Side-chain recognition between a minibinder and ribosomal protein bS6

The target was small ribosomal subunit protein bS6 from Onion yellows phytoplasma: MKKYEIMYILRPNLDSKDVKKINDTLQNVFLQAPNQILEQNEIGLKDLAYLIDNHKKGYYNWLMVKADNDAVLEFNRIVKITEEIIRFIFIKDKE

The starting design was a 92-residue minibinder: NEEDEELEKNFPNGPVLPDEDGNSIVVGKGKPNPDAYKLLTKSTRRLIARARRAAKKNMELKIKLFEALDKFVKTLNVKELAKRLKEIIKLQ

The site centred on the target's sheet. Binder strand 2 paired with the target strand running from Phe88 to Lys92. Binder helix 4 covered target Met7, Ile9, Tyr60, Trp62 and Ile89, while helix 1 and the following loop met the target helix bearing Val72, Phe75 and Asn76. Every structure and binding outcome here was computed rather than measured.

1. The mutant K29I+D70G was predicted to destabilize binding relative to the starting design, which remained the running best. Binder Lys29, in a loop, had hydrogen-bonded to the backbone of target Val79, Thr82 and Ile85; isoleucine offered only packing. In helix 4, Gly70 gave up a salt bridge to target Arg87 and a hydrogen bond to target Tyr50. Either polar loss could have been responsible.

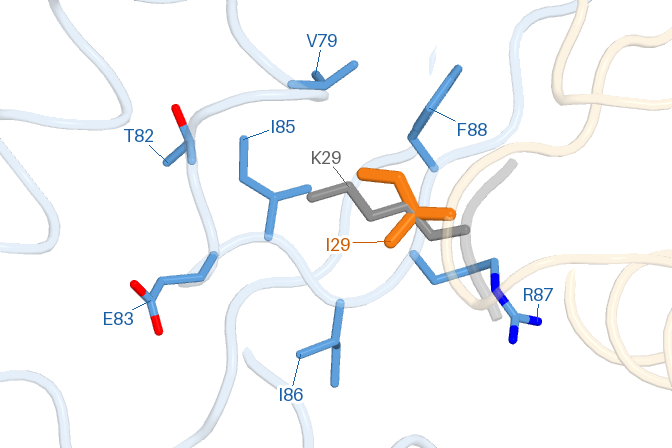
K29I beside target Val79, Thr82 and Ile85, with the old side chain gray, the new one orange and target residues blue. These views use one predicted model apiece and draw its polar contacts as dashes; the text goes by what most predictions agree on, which may be fewer bonds.

2. Computationally, the binder carrying F11L+K29Y bound less favorably than the running best. Binder Phe11 had nestled among target Val72, Phe75, Asn76, Phe88 and Phe90, whereas leucine reached only Asn76. Binder Tyr29 lay against target Arg87 without lysine's hydrogen bonds, so both loop positions lost their anchoring contacts.

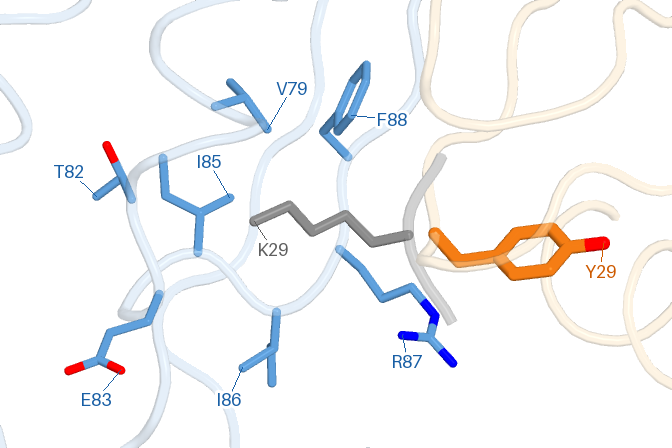
K29Y with target Val79, Thr82, Ile85 and Arg87.

3. Carrying V27M+K71V, the binder was predicted to bind worse than the running best. Both positions kept their target partners, Ile89 for residue 27 in strand 2 and Tyr50 for residue 71 in helix 4. However, binder Phe66 lost contact with target Arg87 and Phe88, suggesting a less favorable seating of the helix.

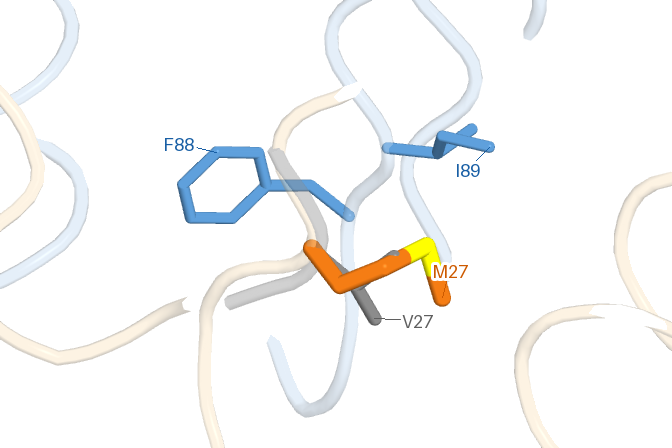
V27M beside target Phe88 and Ile89.

4. The N13D+G28Y mutant was dropped, its predicted binding being weaker. Binder Asp13, in a loop, gained a salt bridge to target Lys80, and Tyr28 kept its strand pairing while packing against target Val79, Lys80 and Phe88. Although binder Glu67 lost a backbone hydrogen bond to target Tyr50, the contacts did not readily explain the decline.

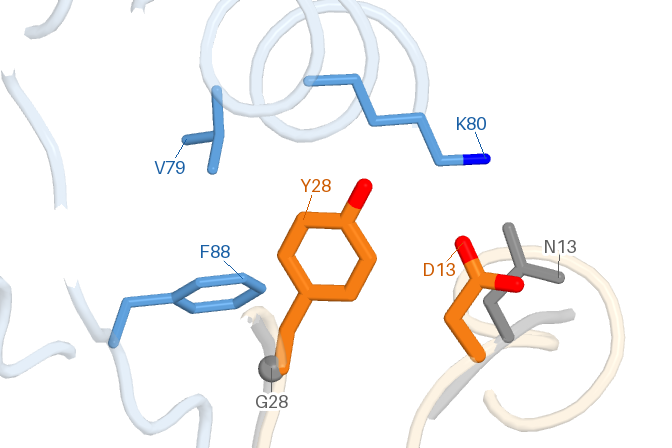
G28Y and N13D with target Val79, Lys80 and Phe88.

5. The result for F66Q+E67D was far poorer predicted binding. Binder Phe66 in helix 4 had covered a largely nonpolar patch; glutamine retained target Met7, Ile9 and Ile89 but lost Tyr60, Arg87 and Phe88. The shorter binder Asp67 still bonded to target Tyr60 but let go of Tyr50. Burying a polar amide was a plausible cost, though inseparable from that second change.

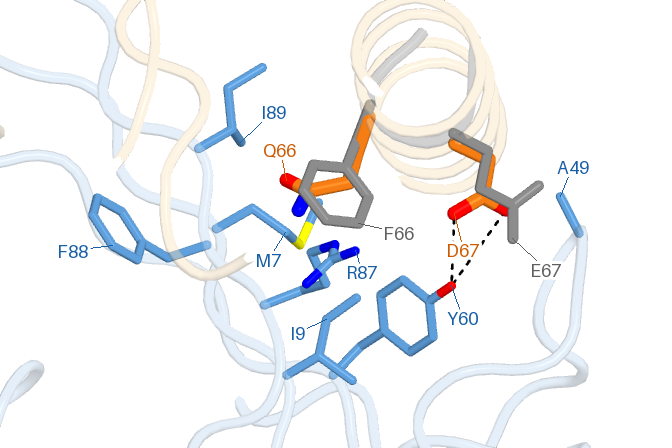
F66Q and E67D with target Met7, Ile9, Ala49, Tyr60 and Ile89.

6. The mutant R52H+F66M was predicted to stabilize binding and became the running best. In helix 3, binder His52 made a hydrogen bond to target Glu5 in place of a salt bridge. Binder Met66 kept all of phenylalanine's target partners except Tyr60. Its flexible, nonpolar chain may have fitted the sheet more easily, but neither substitution was tested alone.

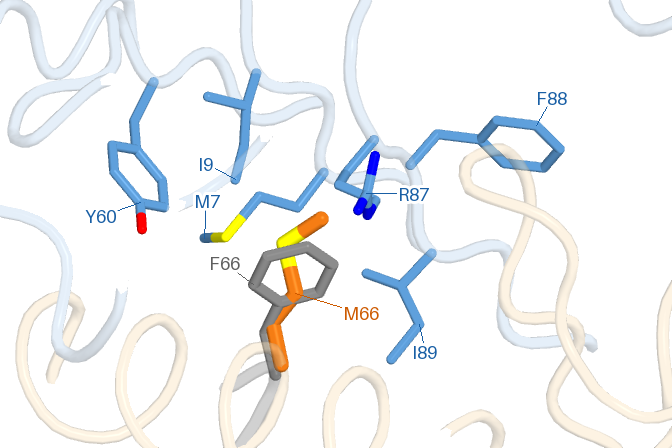
F66M with target Met7, Ile9, Tyr60 and Ile89.

7. Computationally, the binder carrying F11V compared unfavorably with the running best. Valine only grazed target Asn76, abandoning Val72, Phe75, Phe88 and Phe90, and nearby binder Leu7 and Asn10 also lost packing. This single substitution suggested that a large side chain was needed to span target helix and strand.

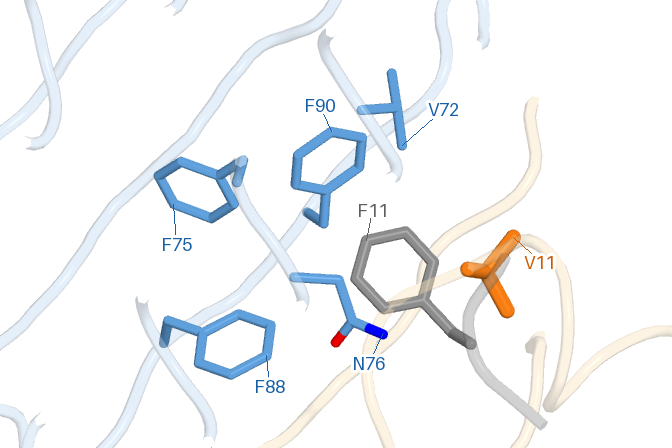
F11V with target Val72, Phe75, Asn76, Phe88 and Phe90.

8. With V26Q, the binder was expected to bind worse than the running best. The backbone hydrogen bond from strand 2 to target Phe90 survived, but binder Leu7 parted from target Phe90, and binder Asn10 from target Val72. The longer, polar side chain may have unsettled helix 1.

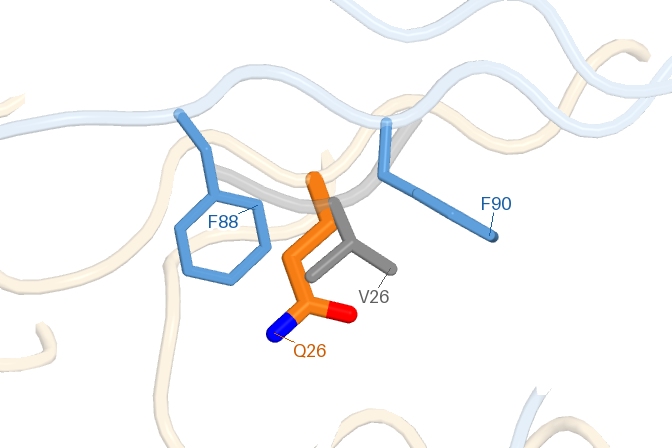
V26Q beside target Phe88 and Phe90.

9. The H52R+I63V mutant brought neither predicted gain nor loss and was set aside. Binder Arg52 formed salt bridges with target Glu5 and Asp93, while Val63 in helix 4 preserved packing against target Met7, Lys46 and Tyr60. This hinted that histidine was dispensable, unless the two substitutions offset each other.

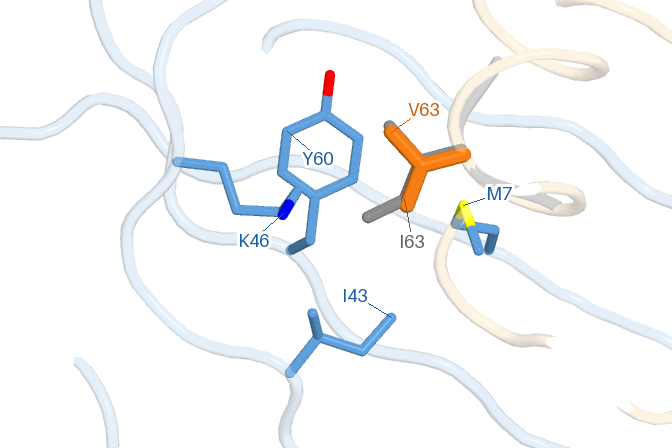
I63V with target Met7, Ile43, Lys46 and Tyr60.

10. For V27I+M66Y, the prediction was poorer binding. Binder Ile27 still touched target Ile89, while binder Tyr66 gained target Tyr60 but lost Met7 and Phe88. A rigid ring with a polar hydroxyl may have suited this patch less well than methionine, although position 27 could also have contributed.

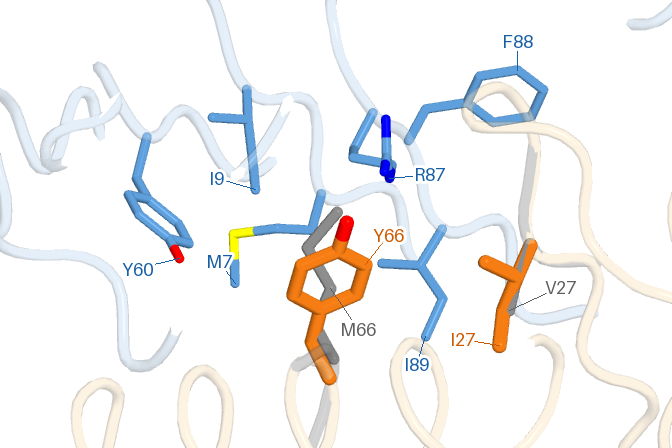
M66Y and V27I with target Met7, Tyr60, Phe88 and Ile89.

11. The mutant K71H+K74E was predicted to be neutral for binding and was not retained. In helix 4, binder His71 added a backbone hydrogen bond to target Tyr50, and Glu74 turned a like-charge encounter with target Arg87 into a salt bridge. Competition from water may have limited the value of these bonds.

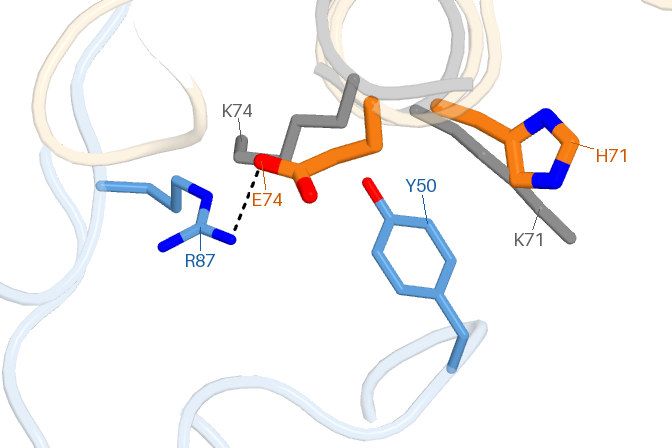
K71H and K74E with target Tyr50 and Arg87.

12. Computationally, the binder carrying I25F bound more favorably than the running best and replaced it. Phenylalanine in strand 2 met the same target residues as isoleucine, Ile89 and Ile91, perhaps covering their nonpolar surface more fully. Elsewhere, binder Asp4 gained a salt bridge to target Lys92, while binder His52 left target Ile91.

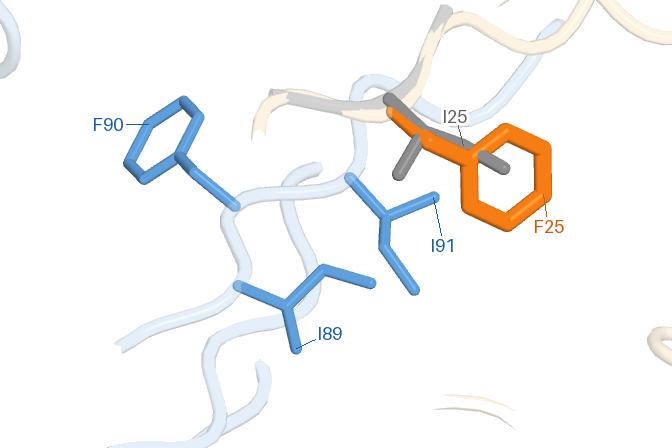
I25F beside target Ile89, Phe90 and Ile91.

13. Carrying E6K, the binder was predicted to bind much like the running best, which stood. Binder Glu6 in helix 1 had rested against target Asn69; lysine scarcely reached it, suggesting that this contact mattered little.

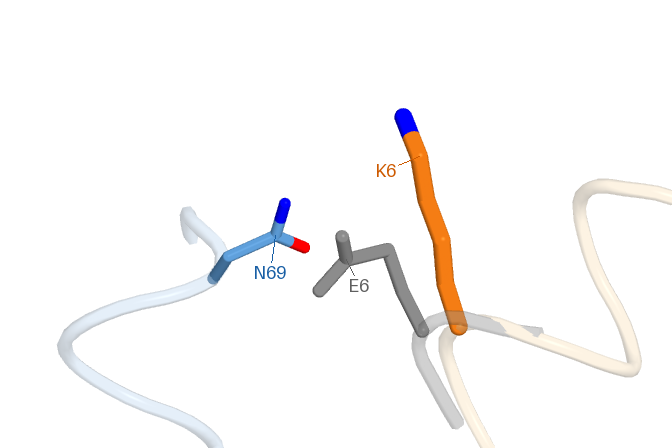
E6K near target Asn69.

14. The E6L mutant gave no predicted gain or loss and was also set aside. Leucine made no lasting target contact, and binder Glu3 lost its salt bridges to target Lys2 and Lys92. Position 6 thus tolerated acidic, basic and nonpolar side chains.

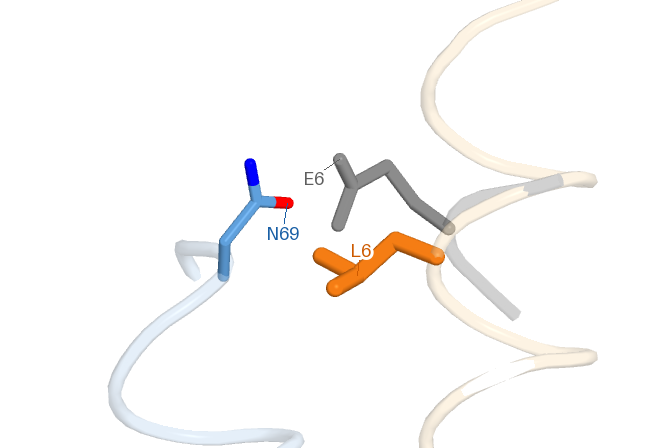
E6L near target Asn69.

15. The outcome for E3Y+G30Y was improved predicted binding, and both loop substitutions were carried forward. Binder Tyr3 surrendered glutamate's salt bridges to target Lys2 and Lys92 and found no stable partner. Binder Tyr30 packed against and hydrogen-bonded to target Arg87, which glycine had only brushed. That interaction was a plausible source of the gain, but binder Leu7, Asn13 and His52 also gained packing, and neither substitution was isolated.

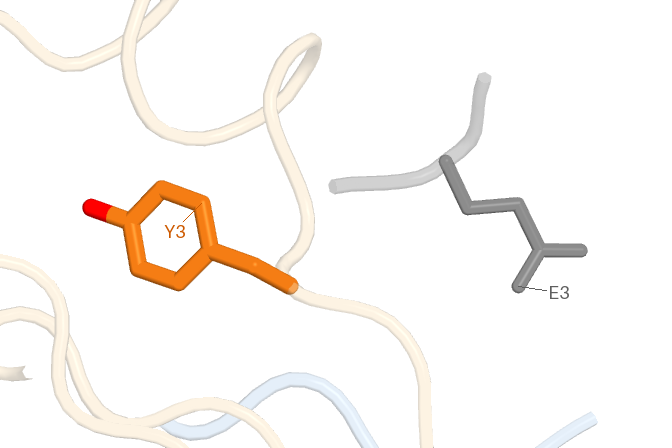
E3Y, with the old binder laid onto the new pose and no target residue close enough to draw.

16. The mutant K29W+M59I was predicted to destabilize binding severely. Binder Trp29 packed broadly and bonded to the backbone of target Ile86, but lost lysine's bonds to target Val79, Thr82 and Ile85. In helix 4, Ile59 kept target Ile43 and Trp62 but lost Asn41. Bulk apparently could not replace an ammonium group among backbone carbonyls, though position 59 may have shared the cost.

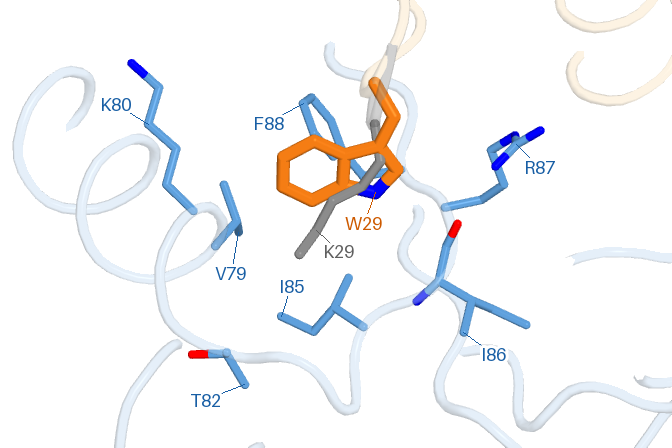
K29W with target Val79, Thr82, Ile85 and Ile86.

17. Computationally, the binder carrying N10Q bound comparably to the running best, which was retained. The longer amide in helix 1 stayed against target Leu73 and added a hydrogen bond to target Asn69, without evident benefit.

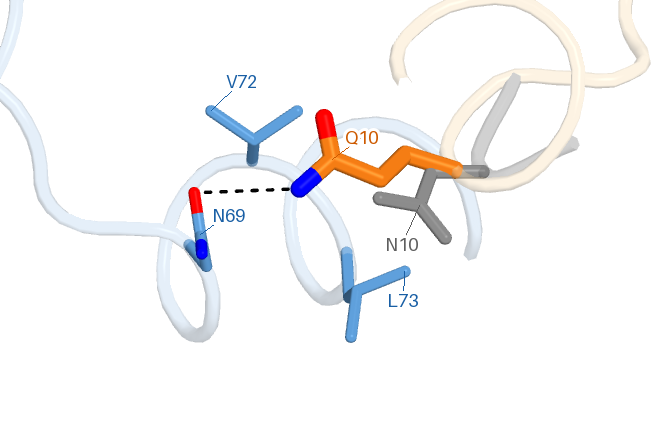
N10Q with target Asn69, Val72 and Leu73.

18. With Y3E+K71H, the binder was expected to bind worse than the running best. Before and after, binder position 3 had no steady partner and position 71 only skimmed target Tyr50. The effect seemed indirect: binder Phe11 lost target Phe75 and Phe88, and binder Leu7 lost target Lys92.

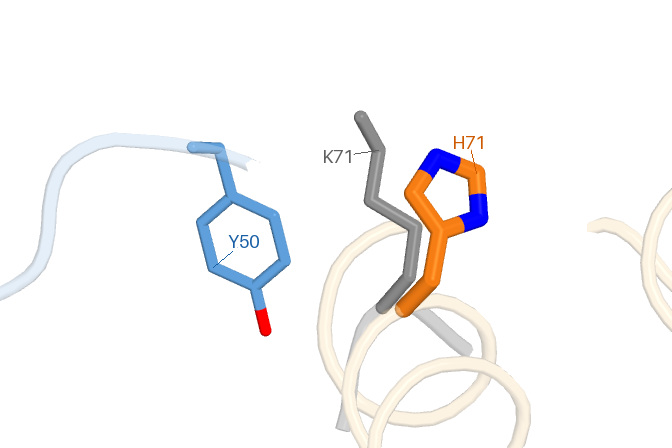
K71H near target Tyr50.

The best design overall was mutant 15, carrying E3Y+I25F+G30Y+R52H+F66M, and it was predicted to bind far better than the start: NEYDEELEKNFPNGPVLPDEDGNSFVVGKYKPNPDAYKLLTKSTRRLIARAHRAAKKNMELKIKLMEALDKFVKTLNVKELAKRLKEIIKLQ

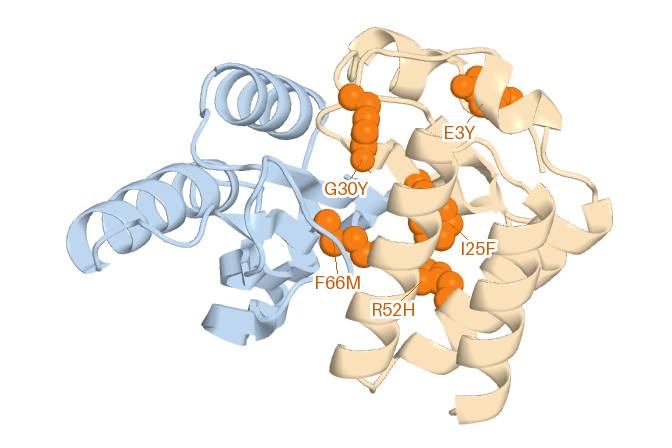
The final complex, with the target pale blue, the binder pale orange and side chains that differ from the start as orange spheres.

The predictions favored a binder that paired its strand with target Phe88, Phe90 and Lys92 and flanked that pairing with nonpolar side chains. Single substitutions gave the clearest evidence, supporting binder Phe11 between the target's helix and strand, Phe25 over target Ile89 and Ile91, and valine over glutamine at position 26. Paired substitutions pointed less certainly to binder Lys29 for bonding to the target backbone, flexible, nonpolar Met66 on the sheet, and Tyr30 and Asp70 beside target Arg87.

The predictions disfavored smaller side chains at binder position 11, and mutants that replaced Lys29 or put a polar group at 66. Extra hydrogen bonds or salt bridges from binder positions 10, 71 and 74 brought no computed advantage, and position 6 showed no preference among the residues tried.